A tryptophan lies on the helical face of this target, amid glycines, aliphatic side chains and a scattering of arginines. The protein is a biliverdin-producing heme oxygenase from Oligoflexus, possibly just one domain of it, and the binder is a 64-residue helical minibinder.

Target sequence: MHPSLTTANTQGTLAKTGPSGSFAEDLMILQRLRTETRPHHDRLDNHPLMVQLMSPAVSRPLYESILKKFLGFYQSVEPHLAAFDHWPSLDINLKEKLKTPSLLRDLSSLNVMAKDIPSSPAPDWIHDEASAMGNFYVMEGSTLGGQIITRHVASRLHLSPDNGLAFFSSYGDAVGVRWKETRDALVRFAEQSHAEDVMIESAKKTFEALATWLDKN

Starting binder: MDEVSDLIKIAIRNDLSPEDVYDLLEEFFSFAAKTTDPEAIEKKAKKLIKKVIKRKKERNLKKK

Folding the sequences together gives this model.
């Protein structure tokens, strides 16, 4: 019997699951994140402290002040990511992704006392797994540019990943693999949850919160 | 072949900004997500490397 007669009887199903599988959906969440947060990303990159960090005139005190700001932000935000338990289902070991320990090591290496470093305000935009994923996108995406910052600061201030640059040099040679892990987790989460709008709004708020925090004295 | 490591090294050597490195790697990974052919992936990385070098030459000419 060849009642298969035509794939037309199942064409709707085949079209939805056929060769174009999930790759269009993969591109959708990642493309939306990149495109819709671009103005927020640009604002952070053009922040005076970040411009000074990348200038030929970067100084040890400026670098230390930037690390203190980043510590205040990461130590406020990261516990709110750790409060959720979806990470293993996305093949993410969150403990290995947290940056607060690296910031503390850097400040210790530079003989900067970490007590009394103010924390940024509690991240009230992180309230569910989707908003945690939006924040995670921003925090992990920054590690790619961190490699450039590492090269510049190492040259100018005679620092290294083991001495003052652990945070910016996150993952070392594995940074590309780690970013691919994050990309895959974001796609899988979006496919399962359909919470793309919440993810994107949280990413925007994360960029805004960091820029606002850097504005404060 | 570690195309990502090569891309990062070239980005550093050609003074790309942190945002430009992010854009470069996203273009590579977006391509790599769409193909299973290792030769196509390698060719894409080489094309991106050439683009980085070309843009640096153009910036240098404008400075002079």
């Amino acid at each position: 019997m060849h009642p298969s007669l035509t794939t037309a009887n199942t064409q709707g199903t085949l079209a939805k699951t056929g060769p174009s599988g999930s790759f269009a959906e993969d591109l959708m969440i990642l493309q939306r994140l990149r495109t819709e947060t671009r103005p927020h990303h640009d604002r952070l990159d053009n922040h005076p402290l970040m411009v000074q960090l990348m200038s030929p005139a970067v100084s040890r005190p400026l670098y230390e002040s930037i690390l203190k700001k980043f510590l205040g932000f990461y130590q406020s935000v990261e516990p709110h990511l750790a409060a959720f338990d979806h990470w293993p289902s996305l093949d993410i070991n969150l403990k290995e992704k947290l940056k607060t320990p690296s910031l503390l090591r850097d400040l210790s290496s530079l003989n900067v006392m970490a007590k009394d470093i103010p924390s940024s305000p509690a991240p009230d935009w992180i309230h569910d797994e989707a908003s945690a994923m939006g924040n995670f996108y921003v925090m992990e995406g920054s590690t790619l540019g961190g490699q450039i910052i590492t090269r510049h600061v190492a040259s100018r201030l005679h620092l290294s990943p083991d001495n003052g640059l652990a945070f910016f040099s996150s993952y070392g040679d594995a940074v590309g693999v780690r970013w691919k892990e994050t990309r895959d987790a974001l796609v899988r989460f979006a496919e399962q949850s359909h919470a793309e709008d919440v993810m994107i709004e949280s990413a925007k708020k994360t960029f805004e919160a960091l820029a606002t925090w850097l504005d404060k004295n | 072949m570690d195309e990502v490591s090569d891309l990062i090294k070239i980005a550093i050597r050609n003074d790309l900004s942190p945002e430009d490195v992010y854009d470069l790697l996203e273009e590579f990974f977006s391509f790599a997500a769409k193909t299973t052919d290792p030769e196509a992936i390698e060719k894409k990385a080489k094309k991106l490397i050439k683009k980085v070098i070309k843009r640096k030459k153009e910036r240098n000419l404008k400075k002079k």

All structures and binding effects here come from computation, and none has been measured. Each round makes substitutions in the best design so far, which I call the template, and is judged against it.

Round 1 is p.Tyr22Trp/p.Glu26Val/p.Glu27Ile/p.Lys34Arg, all in binder helix 2. Tyr22 hydrogen-bonds to target Tyr137, Glu26 bonds to target Trp179 and Arg183, Glu27 grazes target Arg34, and Lys34 rests on target Leu27. The variant is predicted to stick far worse than the template. It has no reliable pose, so lost polar bonds are a possible cause, but no single substitution can be blamed.

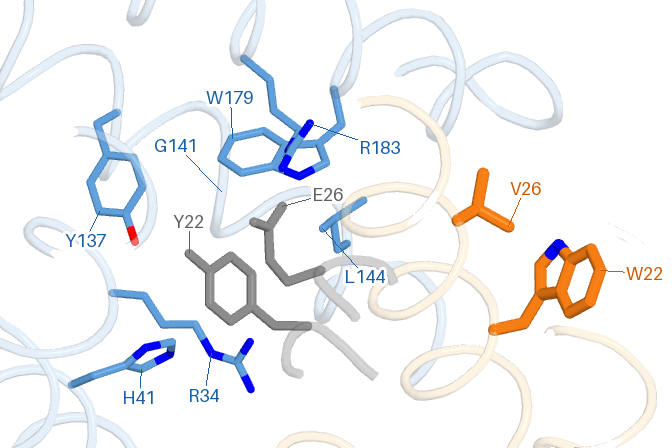
p.Tyr22Trp and p.Glu26Val are overlaid on the earlier pose near target Arg34, Tyr137, Trp179 and Arg183, with old side chains gray, new ones orange and target residues blue. In every panel, a dashed line is a polar contact in that particular model; only those that persist from model to model count as bonds in the text.

Round 2 tries p.Glu27Asp alone, shortening the acid that grazes target Arg34. The prediction classes it as strongly affinity-enhancing, and it becomes the template. Asp27 forms a salt bridge with that arginine, probably because the shorter side chain holds its carboxylate in a better position.

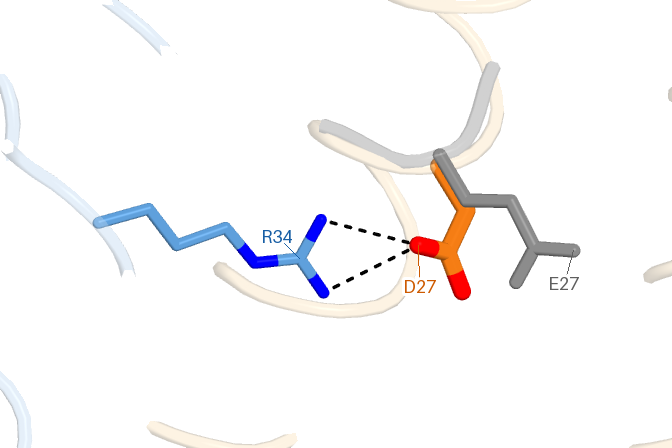
p.Glu27Asp is shown with target Arg34.

Round 3 is p.Ile12Leu in helix 1, where the isoleucine lies against target Ile148 and Arg151. Carrying it, the binder is expected to bind far worse. The pose shifts, Leu12 meets target Gln147 instead, and binder Pro18 leaves target Ile149. In this template, moving the side chain's branch point seems to upset the seating.

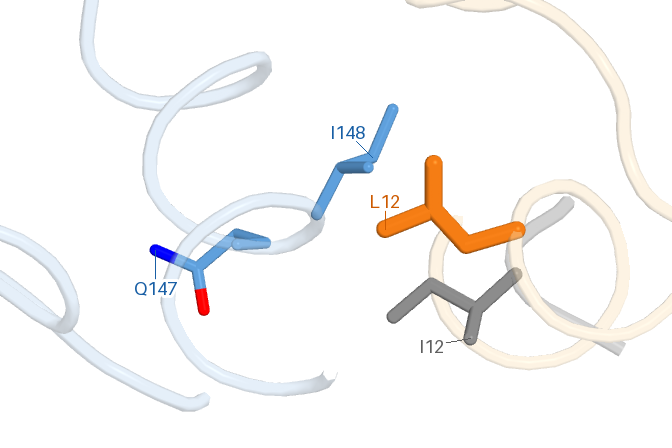
p.Ile12Leu is shown with target Gln147 and Ile148, the old binder superposed on the new pose.

Round 4, p.Asp23Glu, lengthens a helix 2 acid that pairs with target Arg34 and Arg38. Compared with the template, it shows a large loss of predicted affinity. Glu23 only brushes Arg34 and its salt bridges are gone, suggesting that the extra methylene misplaces the charge in this setting.

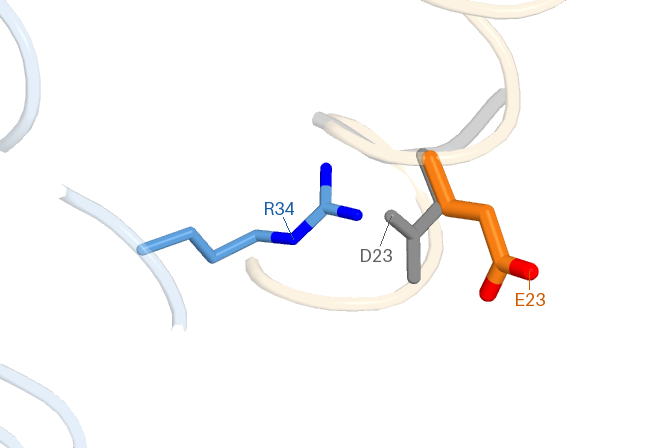
p.Asp23Glu is shown with target Arg34, the old binder superposed on the new pose.

Round 5 is p.Ile8Val, at a helix 1 residue touching target Gln147. The modelled strength of binding shrinks sharply. Val8 touches target Val175 instead, binder Ile12 takes over Gln147, and Pro18 again loses target Ile149. The smaller side chain may let helix 1 settle less favorably.

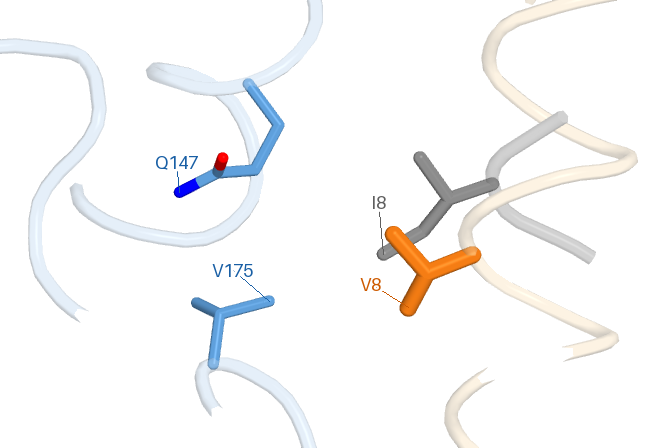
p.Ile8Val is shown with target Gln147 and Val175.

Round 6 combines p.Asp23Glu/p.Phe29Ala. Asp23 pairs with target Arg34 and Arg38, while Phe29, further along helix 2, covers target Gly176, Trp179, Lys180 and Arg183. The computed effect is very unfavorable, and no trustworthy pose emerges. Removing the ring plausibly costs buried surface, but p.Asp23Glu already does badly alone.

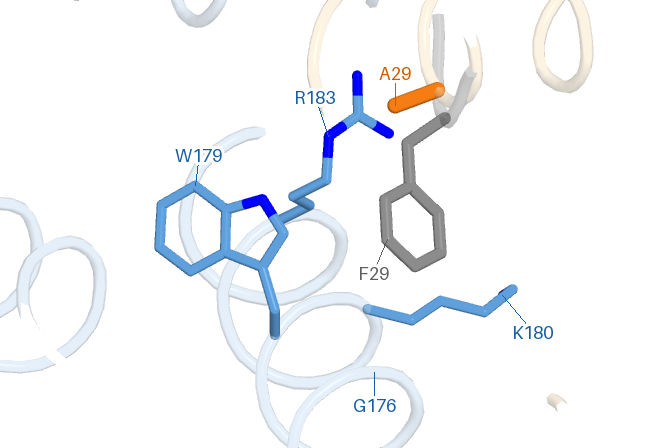
p.Phe29Ala is overlaid on the earlier pose beside target Gly176, Trp179, Lys180 and Arg183.

Round 7 is p.Glu19Ser/p.Tyr22Phe. Glu19, early in helix 2, pairs with target Arg38 but sits close to target Asp42 and Asp45. Tyr22 lies among target Arg34, His41, Leu144 and Trp179, bonding to Tyr137. This binder is predicted to stick better and becomes the template. Ser19 touches target His41 and hydrogen-bonds to Asp45 through side chain and backbone, while Phe22 nestles against target His41, Tyr137, Gly141, Leu144 and Trp179. Relief of charge repulsion is an appealing explanation, though either substitution could be responsible.

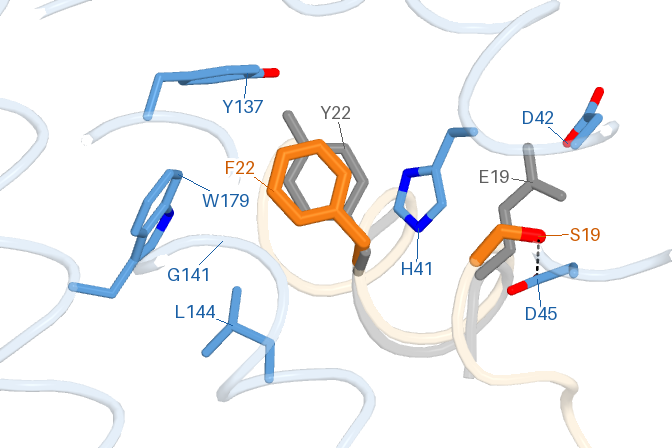
p.Glu19Ser and p.Tyr22Phe are shown with target His41, Asp42, Asp45, Tyr137 and Trp179.

Round 8 returns to p.Ile12Leu, with the isoleucine still on target Ile148 and Arg151. This time the prediction classes it as affinity-enhancing, and it is carried forward. Leu12 keeps those partners and adds target His152, while binder Ile8 and Lys9 reach target Arg151. The substitutions at 19 and 22 presumably seat the binder so that leucine now fits, a reminder that an outcome depends on its background.

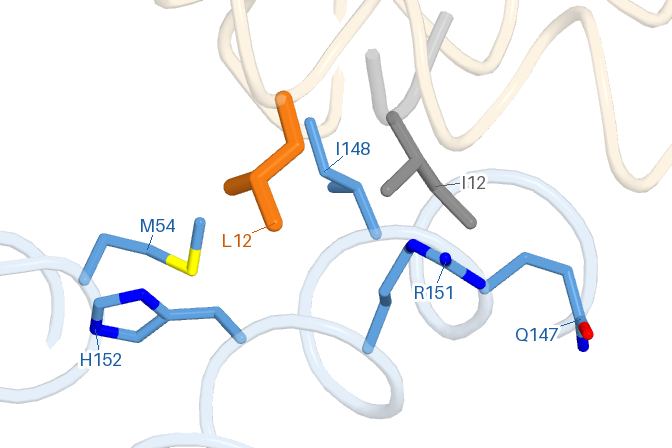
p.Ile12Leu is shown with target Ile148, Arg151 and His152.

Round 9, p.Phe22Asn, replaces the ring lying among target Arg34, His41, Tyr137, Gly141, Leu144 and Trp179. Carrying it, the binder is expected to bind about like the template, which stays. Asn22 keeps His41 and hydrogen-bonds to the backbone of target Gly141 and Gly145. Glycines leave the main chain accessible, and these bonds may offset the lost packing.

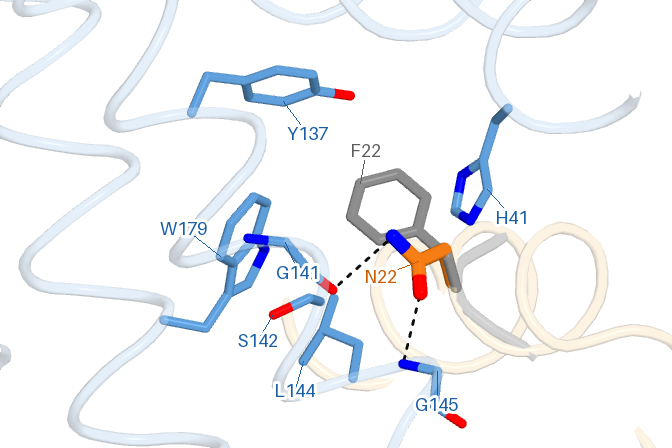
p.Phe22Asn is shown with target His41, Gly141, Gly145 and Trp179.

Round 10 is p.Ile8Val/p.Glu26Phe/p.Asp27Val/p.Phe29Met. Ile8 touches target Gln147, Ile148 and Arg151. Glu26 bonds to target Trp179 and Arg183, Asp27 pairs with target Arg34, and Phe29 covers target Leu144, Val175, Gly176 and Trp179. Against the template, predicted affinity falls. Phe26 packs among target Leu30, Arg34, Tyr137 and Trp179, and Val27 merely touches Arg34, while Val8 loses Arg151 and Met29 loses Val175. The new nonpolar contacts may not repay the lost salt bridges, although the effects cannot be separated.

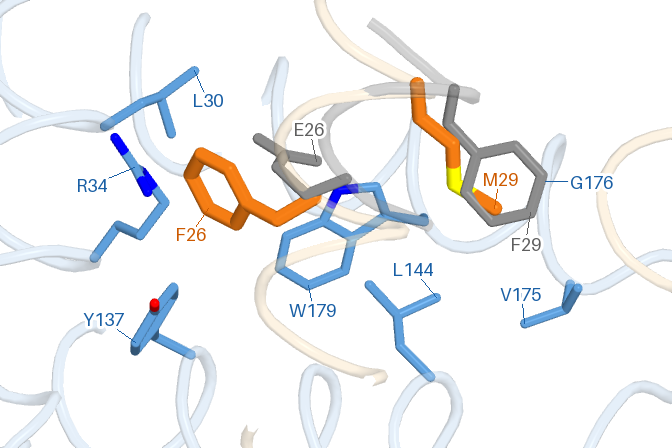
p.Glu26Phe and p.Phe29Met are shown with target Leu30, Arg34, Tyr137, Leu144 and Trp179.

Round 11 tries p.Asp23Tyr, at the acid paired with target Arg34 and Arg38. The modelled strength of binding holds roughly steady, and the template is unchanged. Tyr23 lies against those arginines and hydrogen-bonds to target His41, while binder Glu26 picks up a salt bridge to Arg34. These contacts apparently make up for the missing charge.

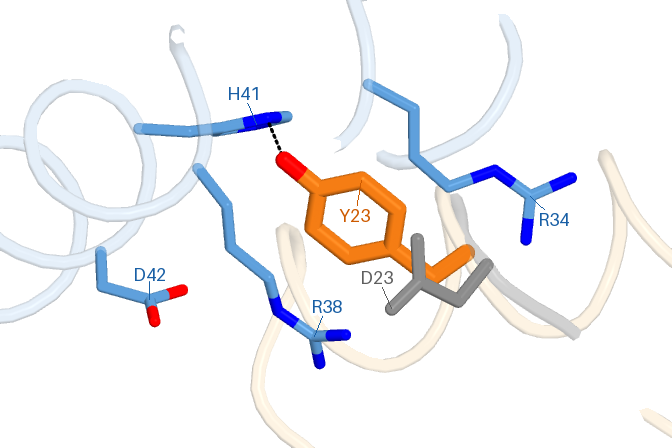
p.Asp23Tyr is shown with target Arg34, Arg38, His41 and Asp42.

Round 12 is p.Ser17Phe/p.Leu25Phe. Ser17, in the loop before helix 2, hydrogen-bonds to target Asp45, and Leu25 rests on target Leu144 and Gln147. The computed effect is strongly unfavorable. Phe17 touches Asp45 without that bond, and Phe25 gains no partners. A ring likely suits the carboxylate poorly, but crowding at 25 could also contribute.

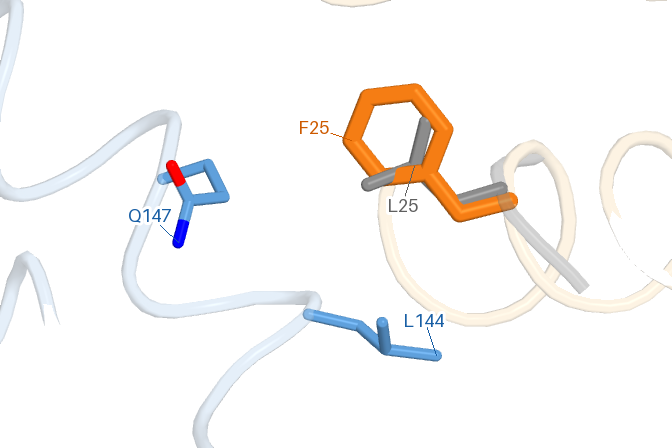
p.Leu25Phe is shown with target Leu144 and Gln147.

Round 13 is p.Leu12Asp/p.Pro18Tyr/p.Val21Thr/p.Leu25Val. Leu12, Pro18 and Val21 surround target Ile148, with Pro18 and Val21 also on target Gly145, and Leu25 meets target Leu144 and Gln147. The variant is predicted to stick worse. The pose shifts, and although Asp12 pairs with target Arg151, it loses His152. Tyr18 and Thr21 lose Gly145, and Val25 loses Gln147. Taken together, the changes probably spoil a close nonpolar fit.

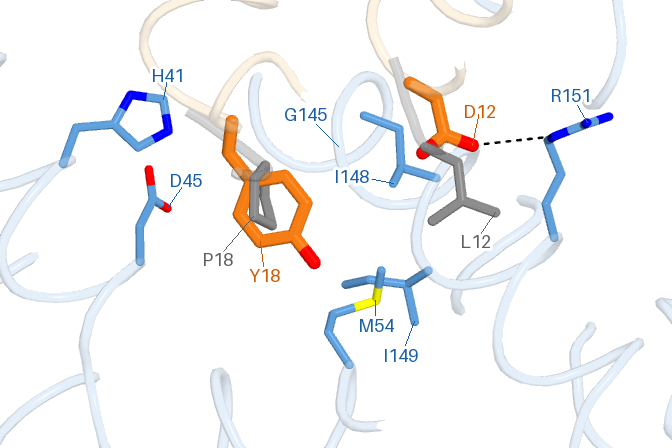
p.Pro18Tyr and p.Leu12Asp are shown with target Asp45, Gly145, Ile148, Ile149 and Arg151.

Round 14 is p.Asp2Asn/p.Asp23Glu/p.Ala33Glu/p.Val52Ala. Asp2 in helix 1 and Val52 in helix 3 have no lasting target contact. Asp23 pairs with target Arg34 and Arg38, and Ala33 in helix 2 touches target Lys180. The prediction classes the set as affinity-enhancing, and it becomes the template. Glu33 pairs with target Arg183, while binder Glu26 trades that arginine for Arg34 and loses its hydrogen bond to target Trp179. Glu23 retains the salt bridge to Arg38, unlike in round 4. The acids may now be better spread over the arginines, but no substitution is isolated, and the remote ones could matter too.

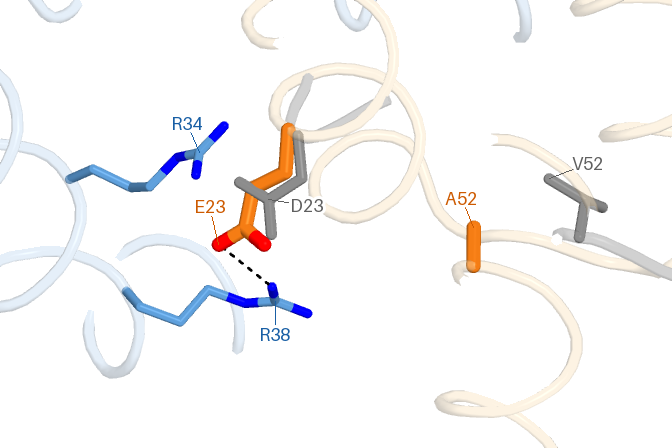
p.Asp23Glu and p.Val52Ala are shown, with target Arg34 and Arg38 drawn.

Round 15 is p.Pro18Ser/p.Ser19Lys/p.Val21Thr/p.Asp27Gln. Pro18 sits on target Asp45, Gly145, Ile148 and Ile149, and Ser19 hydrogen-bonds to target Asp42 and Asp45. Val21 touches target Ile148, and Asp27 pairs with target Arg34. Carrying these, the binder is expected to bind far worse. Ser18 bonds to the Gly145 backbone but loses the isoleucines, and Lys19 pairs with Asp42 but approaches the like charge of target Arg38. Thr21 stays on Ile148, and Gln27 touches Arg34 without a salt bridge. Lost packing and poorer charge matching may both contribute.

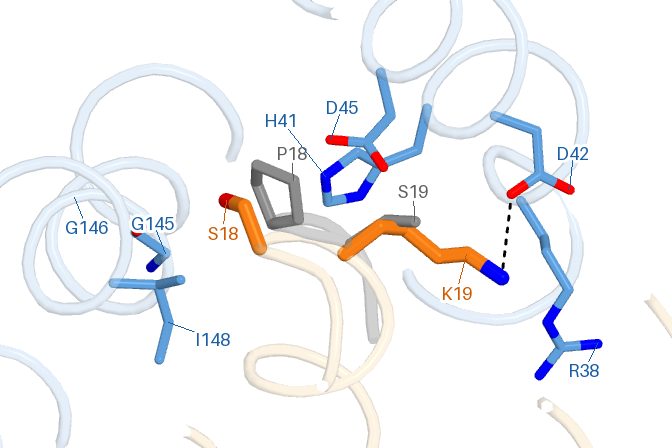
p.Ser19Lys and p.Pro18Ser are shown with target Arg38, Asp42, Asp45, Gly145 and Ile148.

The best design overall is the round 14 template, p.Asp2Asn/p.Ile12Leu/p.Glu19Ser/p.Tyr22Phe/p.Asp23Glu/p.Glu27Asp/p.Ala33Glu/p.Val52Ala. It is predicted to bind far better than the starting design, with a confidently modelled interface.

Its sequence: MNEVSDLIKIALRNDLSPSDVFELLEDFFSFAEKTTDPEAIEKKAKKLIKKAIKRKKERNLKKK

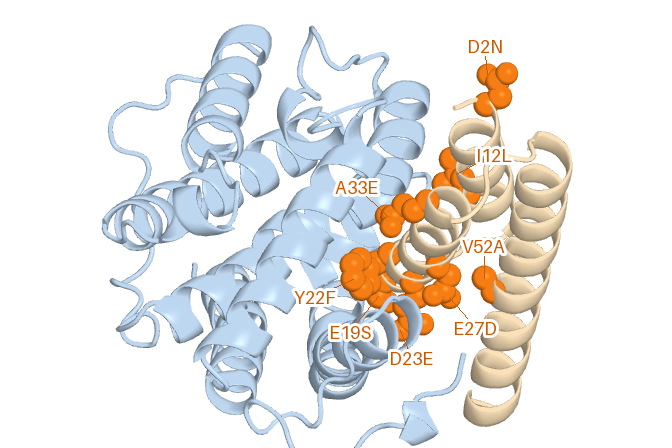
The whole final complex is shown with the target pale blue, the binder pale orange and side chains that differ from the start as orange spheres.

The predictions favor a nonpolar center flanked by well-placed polar groups. Binder Ile8, Leu12, Pro18 and Val21 gather around target Ile148, with leucine preferred at 12 only once Ser19 and Phe22 are present. Binder Phe22, Leu25 and Phe29 cover target Leu144, and Phe22 also meets target Trp179, though an asparagine bonding to the glycine backbone does about as well there. Near target Asp42 and Asp45, the favored design uses small hydrogen-bonding serines at 17 and 19.

Along helix 2, the predictions favor acids facing the target's arginines: Asp27, the clearest single gain, and Glu26 toward Arg34, Glu23 toward Arg38, and Glu33 toward Arg183. Position 23 also tolerates tyrosine, and its preferred acid length seems to depend on the background. Avoid shortening Ile8 and, on the weaker evidence of combined substitutions, avoid charge at 19, rings at 17 and 25, replacing Pro18 or Phe29, and removing the acids at 26 and 27.